# Mutational analysis of an antibody Fv against a PaaX-like Cas2-like domain protein

The target is the transcriptional repressor PaaX-like central Cas2-like domain-containing protein from the Parcubacteria group.

Target sequence: MLYRIDEIQLKKPTIWDKKWRLIMFDIPHNKKASRDALRAKLRQLDFYPLQKSVFVTPYPCEDEIDFIGSVFGVRSHILILSLPTFSEDGTWQNYFNLKKL

Starting Fv, numbered sequentially along each chain: VH: QVQLVQSGAEVRKPGASVKVSCKASGDSNNLTIISWVRQAPGQGLEWMGGIFLSYNKPNYAQAFQGRVTITANESTSTAYMELSSLRSEDTAIYYCARRSILEPGKVYWGAGTLVTVSS VL: DIQMTQSPSTLSASIGDRVTITCRASEGIDDDLAWYQQKPGKAPKLLIYKASKLQSGAPSRFSGSGSGTDFTLTISSLQPDDFATYYCQQEELRRPTFGGGTKLEIK

Predicted starting complex, target first:
Amino acid sequence: MLYRIDEIQLKKPTIWDKKWRLIMFDIPHNKKASRDALRAKLRQLDFYPLQKSVFVTPYPCEDEIDFIGSVFGVRSHILILSLPTFSEDGTWQNYFNLKKL
Amino acid sequence: QVQLVQSGAEVRKPGASVKVSCKASGDSNNLTIISWVRQAPGQGLEWMGGIFLSYNKPNYAQAFQGRVTITANESTSTAYMELSSLRSEDTAIYYCARRSILEPGKVYWGAGTLVTVSS
Amino acid sequence: DIQMTQSPSTLSASIGDRVTITCRASEGIDDDLAWYQQKPGKAPKLLIYKASKLQSGAPSRFSGSGSGTDFTLTISSLQPDDFATYYCQQEELRRPTFGGGTKLEIK
């Protein structure tokens, strides 16, 4: 288990499916240590931080988030949402170097 | 342009429940959140909870957990807030507000719904 | 829930004054803070979002500053239309809680 959490990586397909994945969480204060660990892991995996509890990636991540959330005991507080690309998402695309693909 | 239309004023006795609606016309994106905010006479704004219209995923302020239920009907773009076990302190104007992560500077408010709780 | 502490609760000022209202969050919220103006009988009106961004159509005499836990709304030269109650709100998408409000009155 610990080896897999330290080794987990997102698959980064060479062809983007034109979808964003938002990771949103509402973790209660009595689980602050787990919340902070989740944030640190999402940053380590290069999720783009929109807010302290809202992150975005262009890559499929449901299995990885299921695993991470289970390891930290907070999976039930995490919502994964999908949304299509939109005209004002240039900052997100630049961060992930999608225009070069 | 987004417009929020709320249901009309309500009068209830203590111990009853009330359900207020908020229809968000002109909204077309998947990340629309309808928040419910109340304001008692002479008091400040108090966030009660909110819901993603497209995903029917509510969350609630700690102070209202267990008394408030927020639901949505995506096909009509309508959110509902039901407050149970009413007390006189629940007399307030209940506002809905629309936000979206895609449009952070565009926040729209309903005109408010007066709920009066009296014996 | 994040507690938002706003001060002062009431502020008396004259036309032309520089006015400052403060807001403190119980934990860090980066720049996710909005300022609202509310007049009696009306819904709140957004003035500032993301701590410092002026809402379209809001007068340029309004400005916001701060990040983390401490935030300030400034009115550079008070006008008659500015007498209202002001609220801060932390803008976390999931749990957007309000400060207690500041009533700005004519001195």
């Amino acid at each position: 288990m610990l080896y897999r959490i330290d080794e987990i990586q997102l698959k980064k397909p060479t062809i983007w499916d034109k979808k964003w994945r938002l990771i949103m969480f509402d973790i209660p204060h009595n689980k602050k240590a787990s919340r902070d660990a989740l944030r640190a892991k999402l940053r380590q995996l290069d999720f783009y931080p929109l807010q302290k509890s809202v992150f975005v990636t262009p890559y499929p991540c449901e299995d990885e988030i299921d695993f991470i959330g289970s390891v930290f005991g907070v999976r039930s507080h995490i919502l994964i949402l999908s949304l299509p690309t939109f005209s004002e998402d240039g900052t997100w695309q630049n961060y992930f170097n999608l225009k070069k693909l | 342009q987004v417009q929020l239309v709320q249901s009309g004023a309500e009068v209830r006795k203590p111990g009853a429940s009330v359900k207020v609606s908020c229809k968000a016309s002109g909204d077309s994106n998947n990340l629309t959140i309808i928040s419910w905010v109340r304001q008692a006479p002479g008091q400040g704004l108090e966030w009660m909870g909110g819901i993603f219209l497209s995903y029917n995923k509510p969350n609630y302020a700690q102070a209202f957990q267990g008394r408030v239920t927020i639901t949505a009907n995506e096909s009509t773009s309508t959110a509902y807030m039901e407050l149970s076990s009413l007390r006189s302190e629940d007399t307030a104007i209940y506002y809905c507000a629309r936000r979206s992560i895609l449009e952070p500077g565009k926040v729209y408010w309903g005109a408010g719904t007066l709920v009066t709780v009296s014996s | 829930d994040i507690q938002m502490t706003q001060s002062p609760s009431t502020l008396s000022a004259s036309i032309g004054d520089r006015v400052t209202i403060t807001c403190r969050a119980s934990e860090g919220i980066d720049d996710d803070l909005a300022w609202y103006q509310q007049k009696p009988g009306k819904a709140p009106k957004l003035l500032i979002y993301k701590a410092s961004k002026l809402q379209s159509g809001a007068p340029s005499r309004f400005s916001g500053s701060g990040s983390g836990t401490d935030f300030t709304l400034t009115i550079s030269s008070l006008q008659p239309d500015d007498f209202a109650t002001y609220y801060c709100q932390q803008e976390e998408l999931r749990r957007p809680t309000f400060g207690g409000g500041t009533k700005l009155e004519i001195k």

All structures and binding outcomes are computed estimates, untested by experiment.

## 1. Light D32E

Light Asp32, in CDR-L1, rests against target Gln51. The D32E form is predicted to perform on a par with the starting design, which remains the current lead. Glutamate keeps the contact and adds a hydrogen bond to the target Lys52 backbone, without evident benefit.

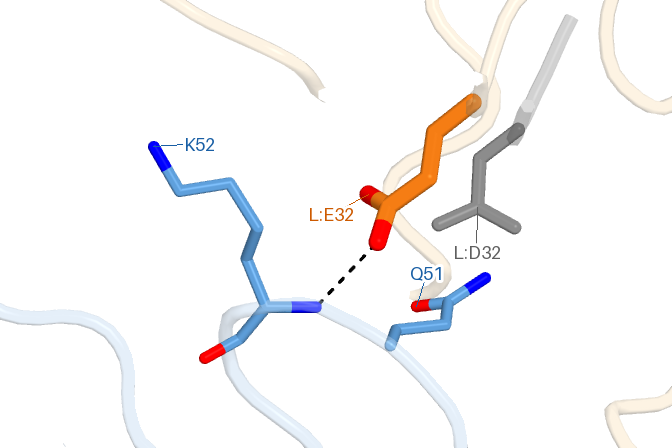
Light D32E near target Gln51 and Lys52, with the old side chain gray, the new one orange and target residues blue. The close-ups each come from a single predicted structure, whose polar contacts are dashed; the text follows the consensus of the predictions, so the two can differ.

## 2. Heavy I101A and light L93P

Heavy Ile101 (CDR-H3) contacts target Leu50, while light Leu93 (CDR-L3) touches target Met24 and hydrogen-bonds through its backbone to Gln51. Against the current lead, this candidate loses on predicted affinity. Alanine scarcely reaches the target, and proline, which has no amide hydrogen, still packs but loses the backbone bond. Either change could be responsible.

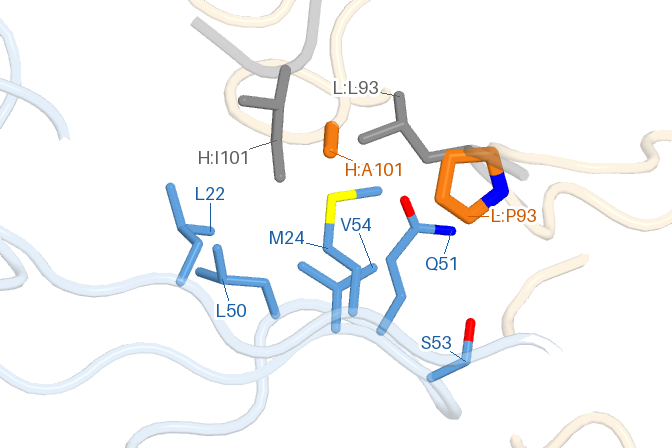
Light L93P and heavy I101A near target Met24, Leu50, Gln51 and Val54.

## 3. Heavy I101T

Heavy Ile101, against target Leu50, now changes alone. Next to the current lead, the I101T variant is predicted to bind worse. Threonine loses that contact and only grazes target Gln51, suggesting that this position needs a nonpolar side chain.

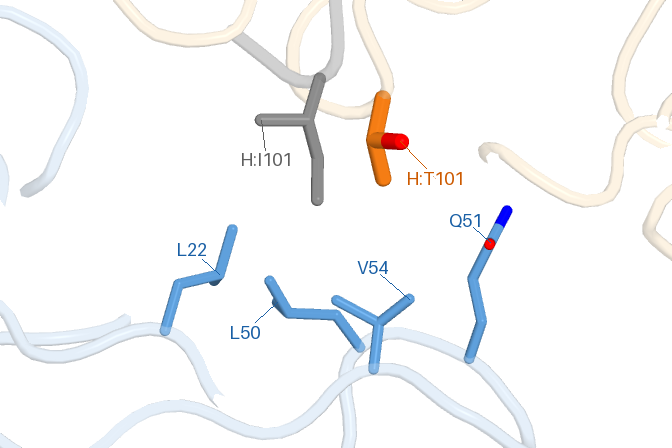
Heavy I101T near target Leu22, Leu50, Gln51 and Val54.

## 4. Heavy L102S

Heavy Leu102, in CDR-H3, lies against target Leu83 and Phe86. The modeled L102S complex is about as tight as that of the current lead, which is retained. Serine keeps only the Phe86 contact, but heavy Leu31 and Tyr55 now meet target Phe86 and Leu83, respectively, perhaps compensating.

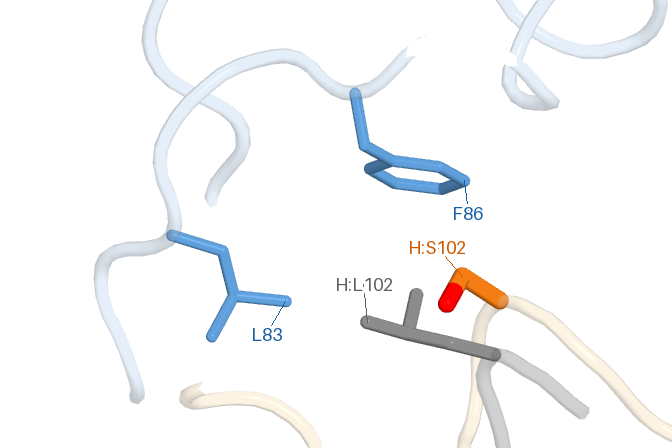
Heavy L102S near target Leu83 and Phe86.

## 5. Heavy Y55Q

Heavy Tyr55, in CDR-H2, contacts target Leu81 and hydrogen-bonds to the Ser82 backbone. With Y55Q, the predicted hold on the target is essentially unchanged, and the mutation is not kept. Glutamine preserves the packing without that bond, so both ring and bond appear dispensable.

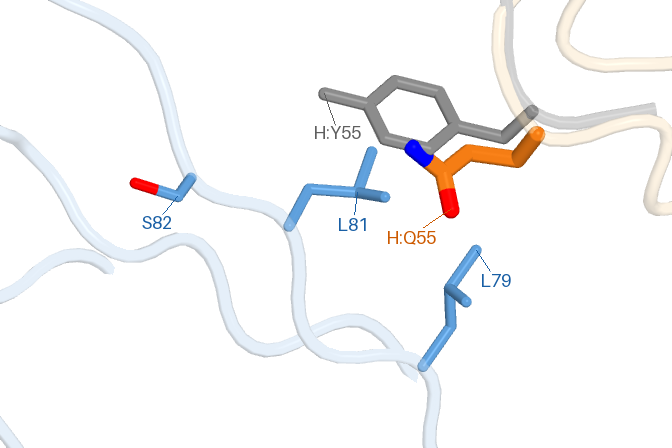
Heavy Y55Q near target Leu79, Leu81 and Ser82.

## 6. Heavy N30D and light D30N

Heavy Asn30 (CDR-H1) brushes target Ser82 and Pro84, and light Asp30 (CDR-L1) brushes target Lys52. If both mutations are introduced, the predicted verdict is no change, and the current lead stands. Both new residues stay peripheral, where their charge probably matters little.

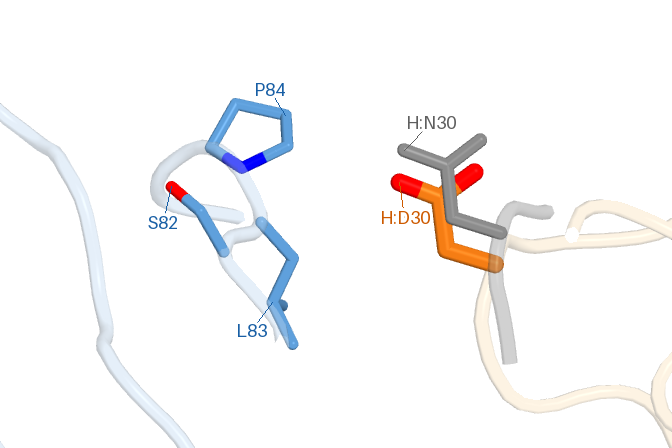
Heavy N30D near target Ser82, Leu83 and Pro84.

## 7. Heavy F52M and Y55F, light G28K and E92M

Heavy Phe52 (CDR-H2) covers target Met24, Leu79 and Leu81, and heavy Tyr55 meets target Leu81 and Ser82. The light Gly28 backbone bonds to target Lys52, while light Glu92 touches target Gln51 and bonds to Ser53. This candidate is predicted to perform worse than the current lead. The hydrogen bonds from the mutated positions disappear, and heavy Met52 misses target Leu79. Lost polar contacts are a plausible cause, though no mutation is isolated.

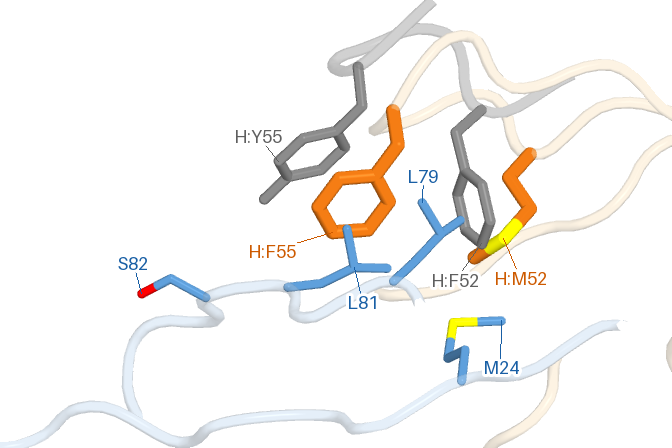
Heavy F52M and Y55F near target Met24, Leu79, Leu81 and Ser82.

## 8. Heavy Y55V

Valine replaces heavy Tyr55, the partner of target Leu81 and Ser82. The variant ties with the current lead on predicted affinity and is not adopted. Valine still touches target Leu81, again suggesting that modest packing suffices here.

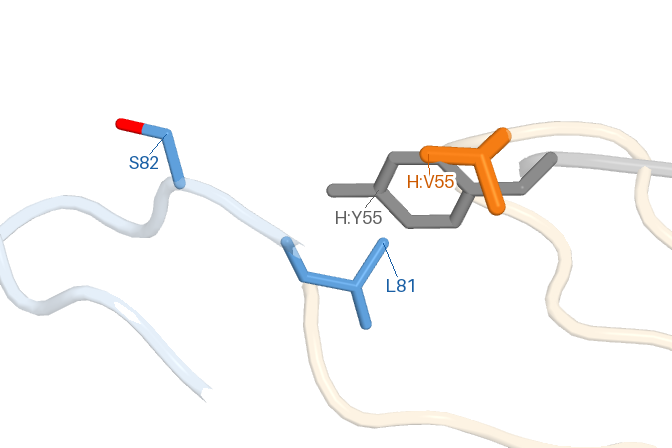
Heavy Y55V near target Leu81 and Ser82.

## 9. Light R94F and P96K

In CDR-L3, light Arg94 contacts target Met24, while light Pro96 has no stable target partner. The candidate is predicted to bind better and becomes the current lead. Light Phe94 spreads across target Met24, Phe25 and Asp26, whereas light Lys96 makes no lasting contact. Elsewhere, light Asp30 gains a salt bridge to target Arg39, and light Lys50 a hydrogen bond to the target Leu50 backbone. The flat ring plausibly suits this strand, but replacing proline may also reshape the loop.

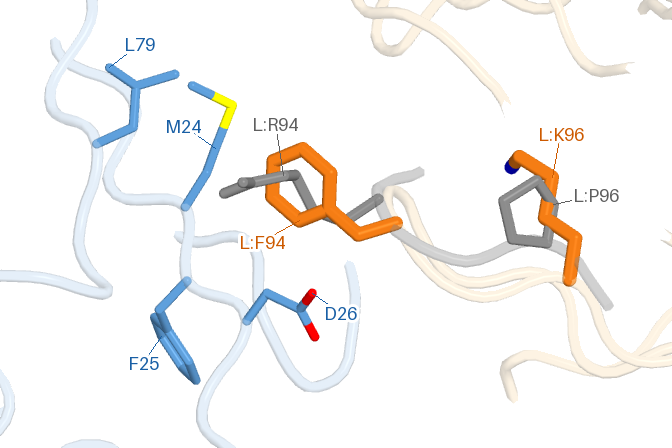
Light R94F and P96K near target Met24, Phe25 and Asp26.

## 10. Heavy P104F

Heavy Pro104, in CDR-H3, makes no persistent target contact. The modeled P104F complex is tighter, making this candidate the current lead. Phenylalanine lies against target Leu50 and Gln51, while heavy Arg99 and the light Glu91 backbone gain hydrogen bonds to that glutamine. The ring probably covers exposed surface and supports the surrounding polar network.

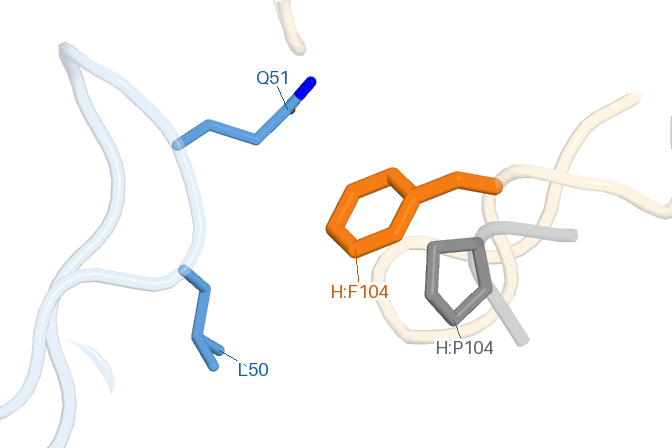
Heavy P104F near target Leu50 and Gln51.

## 11. Heavy Y55R and I101V, light D30E and L93V

Heavy Tyr55 now contacts target Leu79, Leu81 and the Ile80 backbone, and heavy Ile101 grazes target Leu22, Met24 and Leu81. Light Asp30 engages target Arg39 and Lys52, and light Leu93 meets target Met24, Gln51 and Val54. With all four mutations, the predicted hold tightens, and the candidate becomes the current lead.

The longer light Glu30 bridges both Arg39 and Arg43 on a target helix, and heavy Val101 settles against target Met24. Heavy Arg55 keeps the bond to target Ile80, while light Val93 retains target Gln51 and Val54. Better charge pairing and packing may both contribute, but their effects cannot be separated.

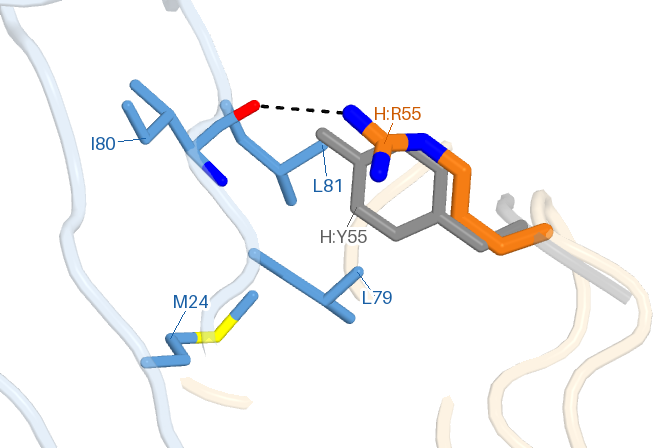
Heavy Y55R near target Leu79, Ile80 and Leu81.

## 12. Heavy N30T

Heavy Asn30 only skims target Leu81, Ser82 and Leu83. If N30T is introduced, no change in binding is expected, so the current lead stays. Threonine makes no stable contact, consistent with a marginal position.

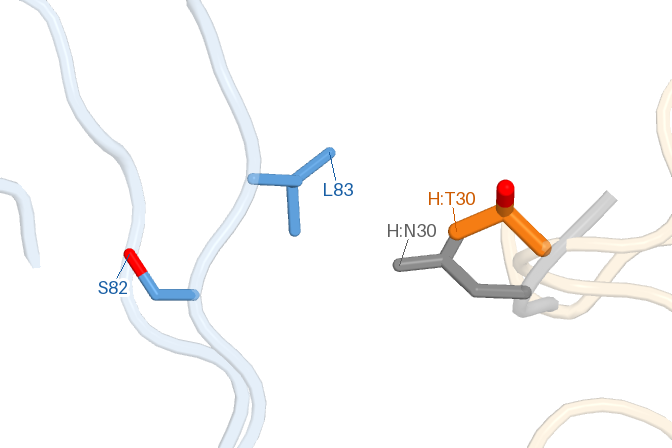
Heavy N30T near target Ser82 and Leu83.

## 13. Light V93D and F94V

Light Val93 touches target Val54 and bonds through its backbone to Gln51, while light Phe94 covers target Met24 through Asp26. This form is predicted to perform far worse than the current lead. No reliable binding pose emerges, so its contacts are unknown. Placing a charge against nonpolar surface while removing the ring may undermine CDR-L3 packing.

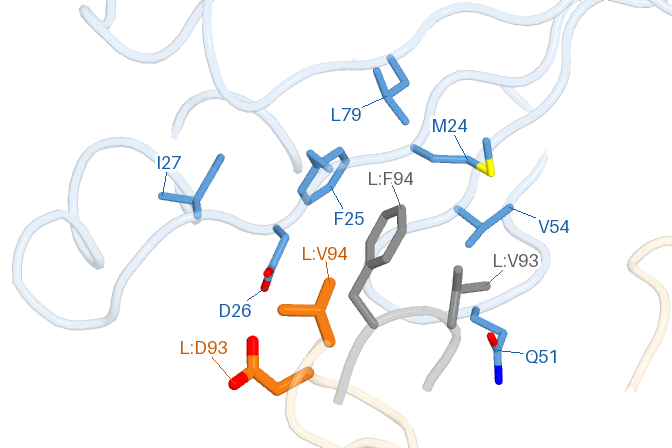
Light V93D and F94V, overlaid on the earlier design's pose, near target Met24, Phe25, Asp26, Gln51 and Val54.

## 14. Heavy F52L

Heavy Phe52 sits on target Met24, Leu79 and Leu81. The F52L variant ties on predicted affinity and is not carried forward. Leucine hardly reaches this patch, but new hydrogen bonds, from heavy Asn30 to the target Ser82 backbone and heavy Asn59 to target Asp26, may offset the loss.

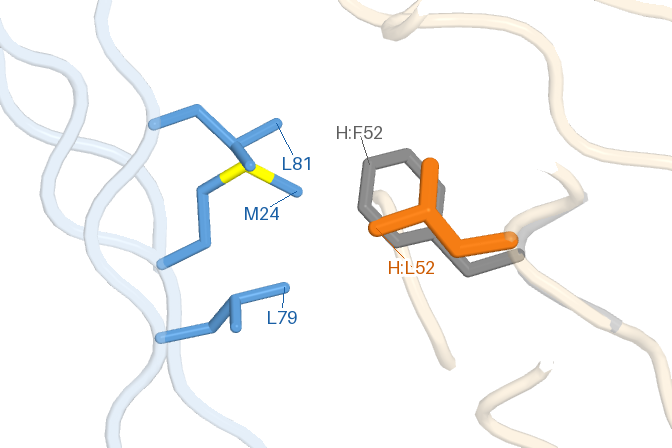
Heavy F52L near target Met24, Leu79 and Leu81.

## 15. Heavy F104P

Heavy Phe104, against target Leu50 and Gln51, returns to proline. Next to the current lead, the variant is predicted to bind worse. Both contacts vanish, as does the bond from heavy Arg99 to target Gln51, supporting the idea that the ring also organizes its neighbors.

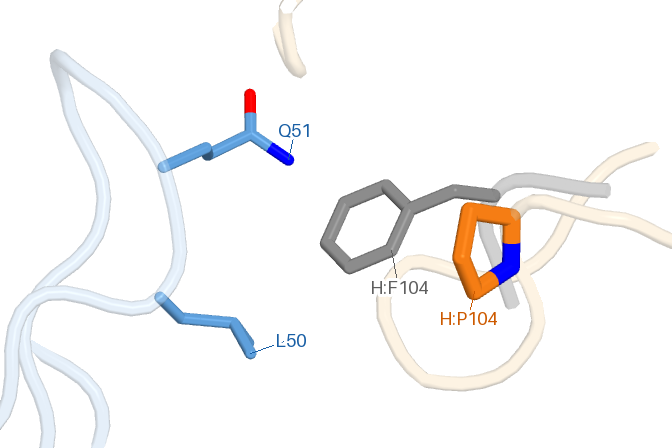
Heavy F104P near target Leu50 and Gln51.

## 16. Light K50S

Light Lys50, in CDR-L2, hydrogen-bonds to the target Leu50 backbone. The modeled K50S complex is far looser than that of the current lead. Serine appears too short to reach the target, and heavy Arg99 also loses its bond to target Gln51, suggesting that these contacts depend on each other.

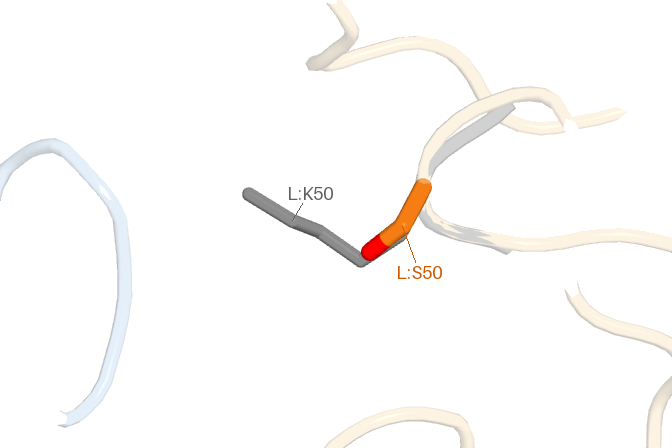
Light K50S, with the old binder overlaid on the new pose and no target residue close enough to draw.

## 17. Heavy S100D

Heavy Ser100, in CDR-H3, has no lasting target contact. If S100D is introduced, the predicted verdict is improvement, and this candidate becomes the current lead. Aspartate likewise stays off the target, although light Glu92 gains packing against target Lys52 and Ser53. Direct contacts do not explain the gain, which may reflect loop shape or attraction to the basic site.

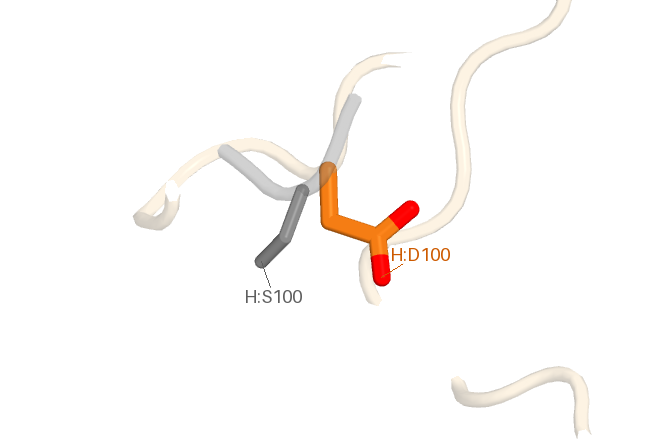
Heavy S100D, with no target residue close enough to draw.

## 18. Heavy R55H and light V93L

Heavy Arg55 bonds to the target Ile80 backbone and touches Leu81, while light Val93 engages target Gln51 and Val54. This form is predicted to perform worse than the current lead. Leucine keeps valine's contacts and adds target Met24, but histidine loses the bond and only grazes the strand. That loss may explain the result, although neither mutation is tested alone.

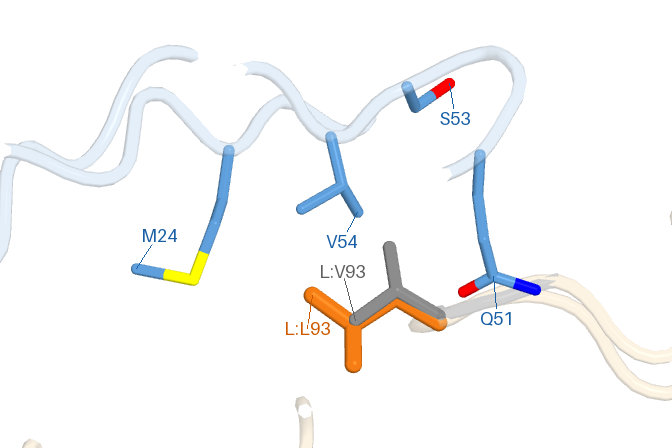
Light V93L near target Met24, Gln51, Ser53 and Val54.

## Final design and target preferences

Candidate 17 is the best overall and is predicted to bind far better than the start. It carries heavy Y55R, S100D, I101V and P104F, with light D30E, L93V, R94F and P96K.

Final sequence: VH: QVQLVQSGAEVRKPGASVKVSCKASGDSNNLTIISWVRQAPGQGLEWMGGIFLSRNKPNYAQAFQGRVTITANESTSTAYMELSSLRSEDTAIYYCARRDVLEFGKVYWGAGTLVTVSS VL: DIQMTQSPSTLSASIGDRVTITCRASEGIEDDLAWYQQKPGKAPKLLIYKASKLQSGAPSRFSGSGSGTDFTLTISSLQPDDFATYYCQQEEVFRKTFGGGTKLEIK

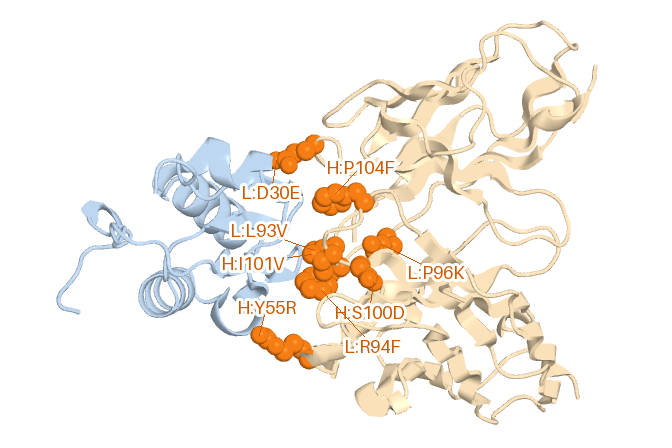
The final complex, with the target pale blue, the binder pale orange and side chains that differ from the start as orange spheres.

The predictions most clearly favor an aromatic ring at heavy 104 and a long hydrogen-bond donor, lysine, at light 50. Together with heavy Arg99, these engage target Leu50 and Gln51. Aspartate at heavy 100 is also favored, apparently indirectly.

Mostly on evidence from combined mutations, the models favor nonpolar residues around target Met24 and Val54: valine at heavy 101 and light 93, and phenylalanine at light 94. Acidic light 27 and 30 complement target Arg35, Arg39 and Arg43, while light Arg95 pairs with target Asp26. Heavy 30, 52, 55 and 102 tolerate some substitution.

The predictions argue against proline at heavy 104, serine at light 50 and threonine at heavy 101. Less decisively, they disfavor proline or charge at light 93, losing the ring at light 94, and removing several hydrogen bonds at once.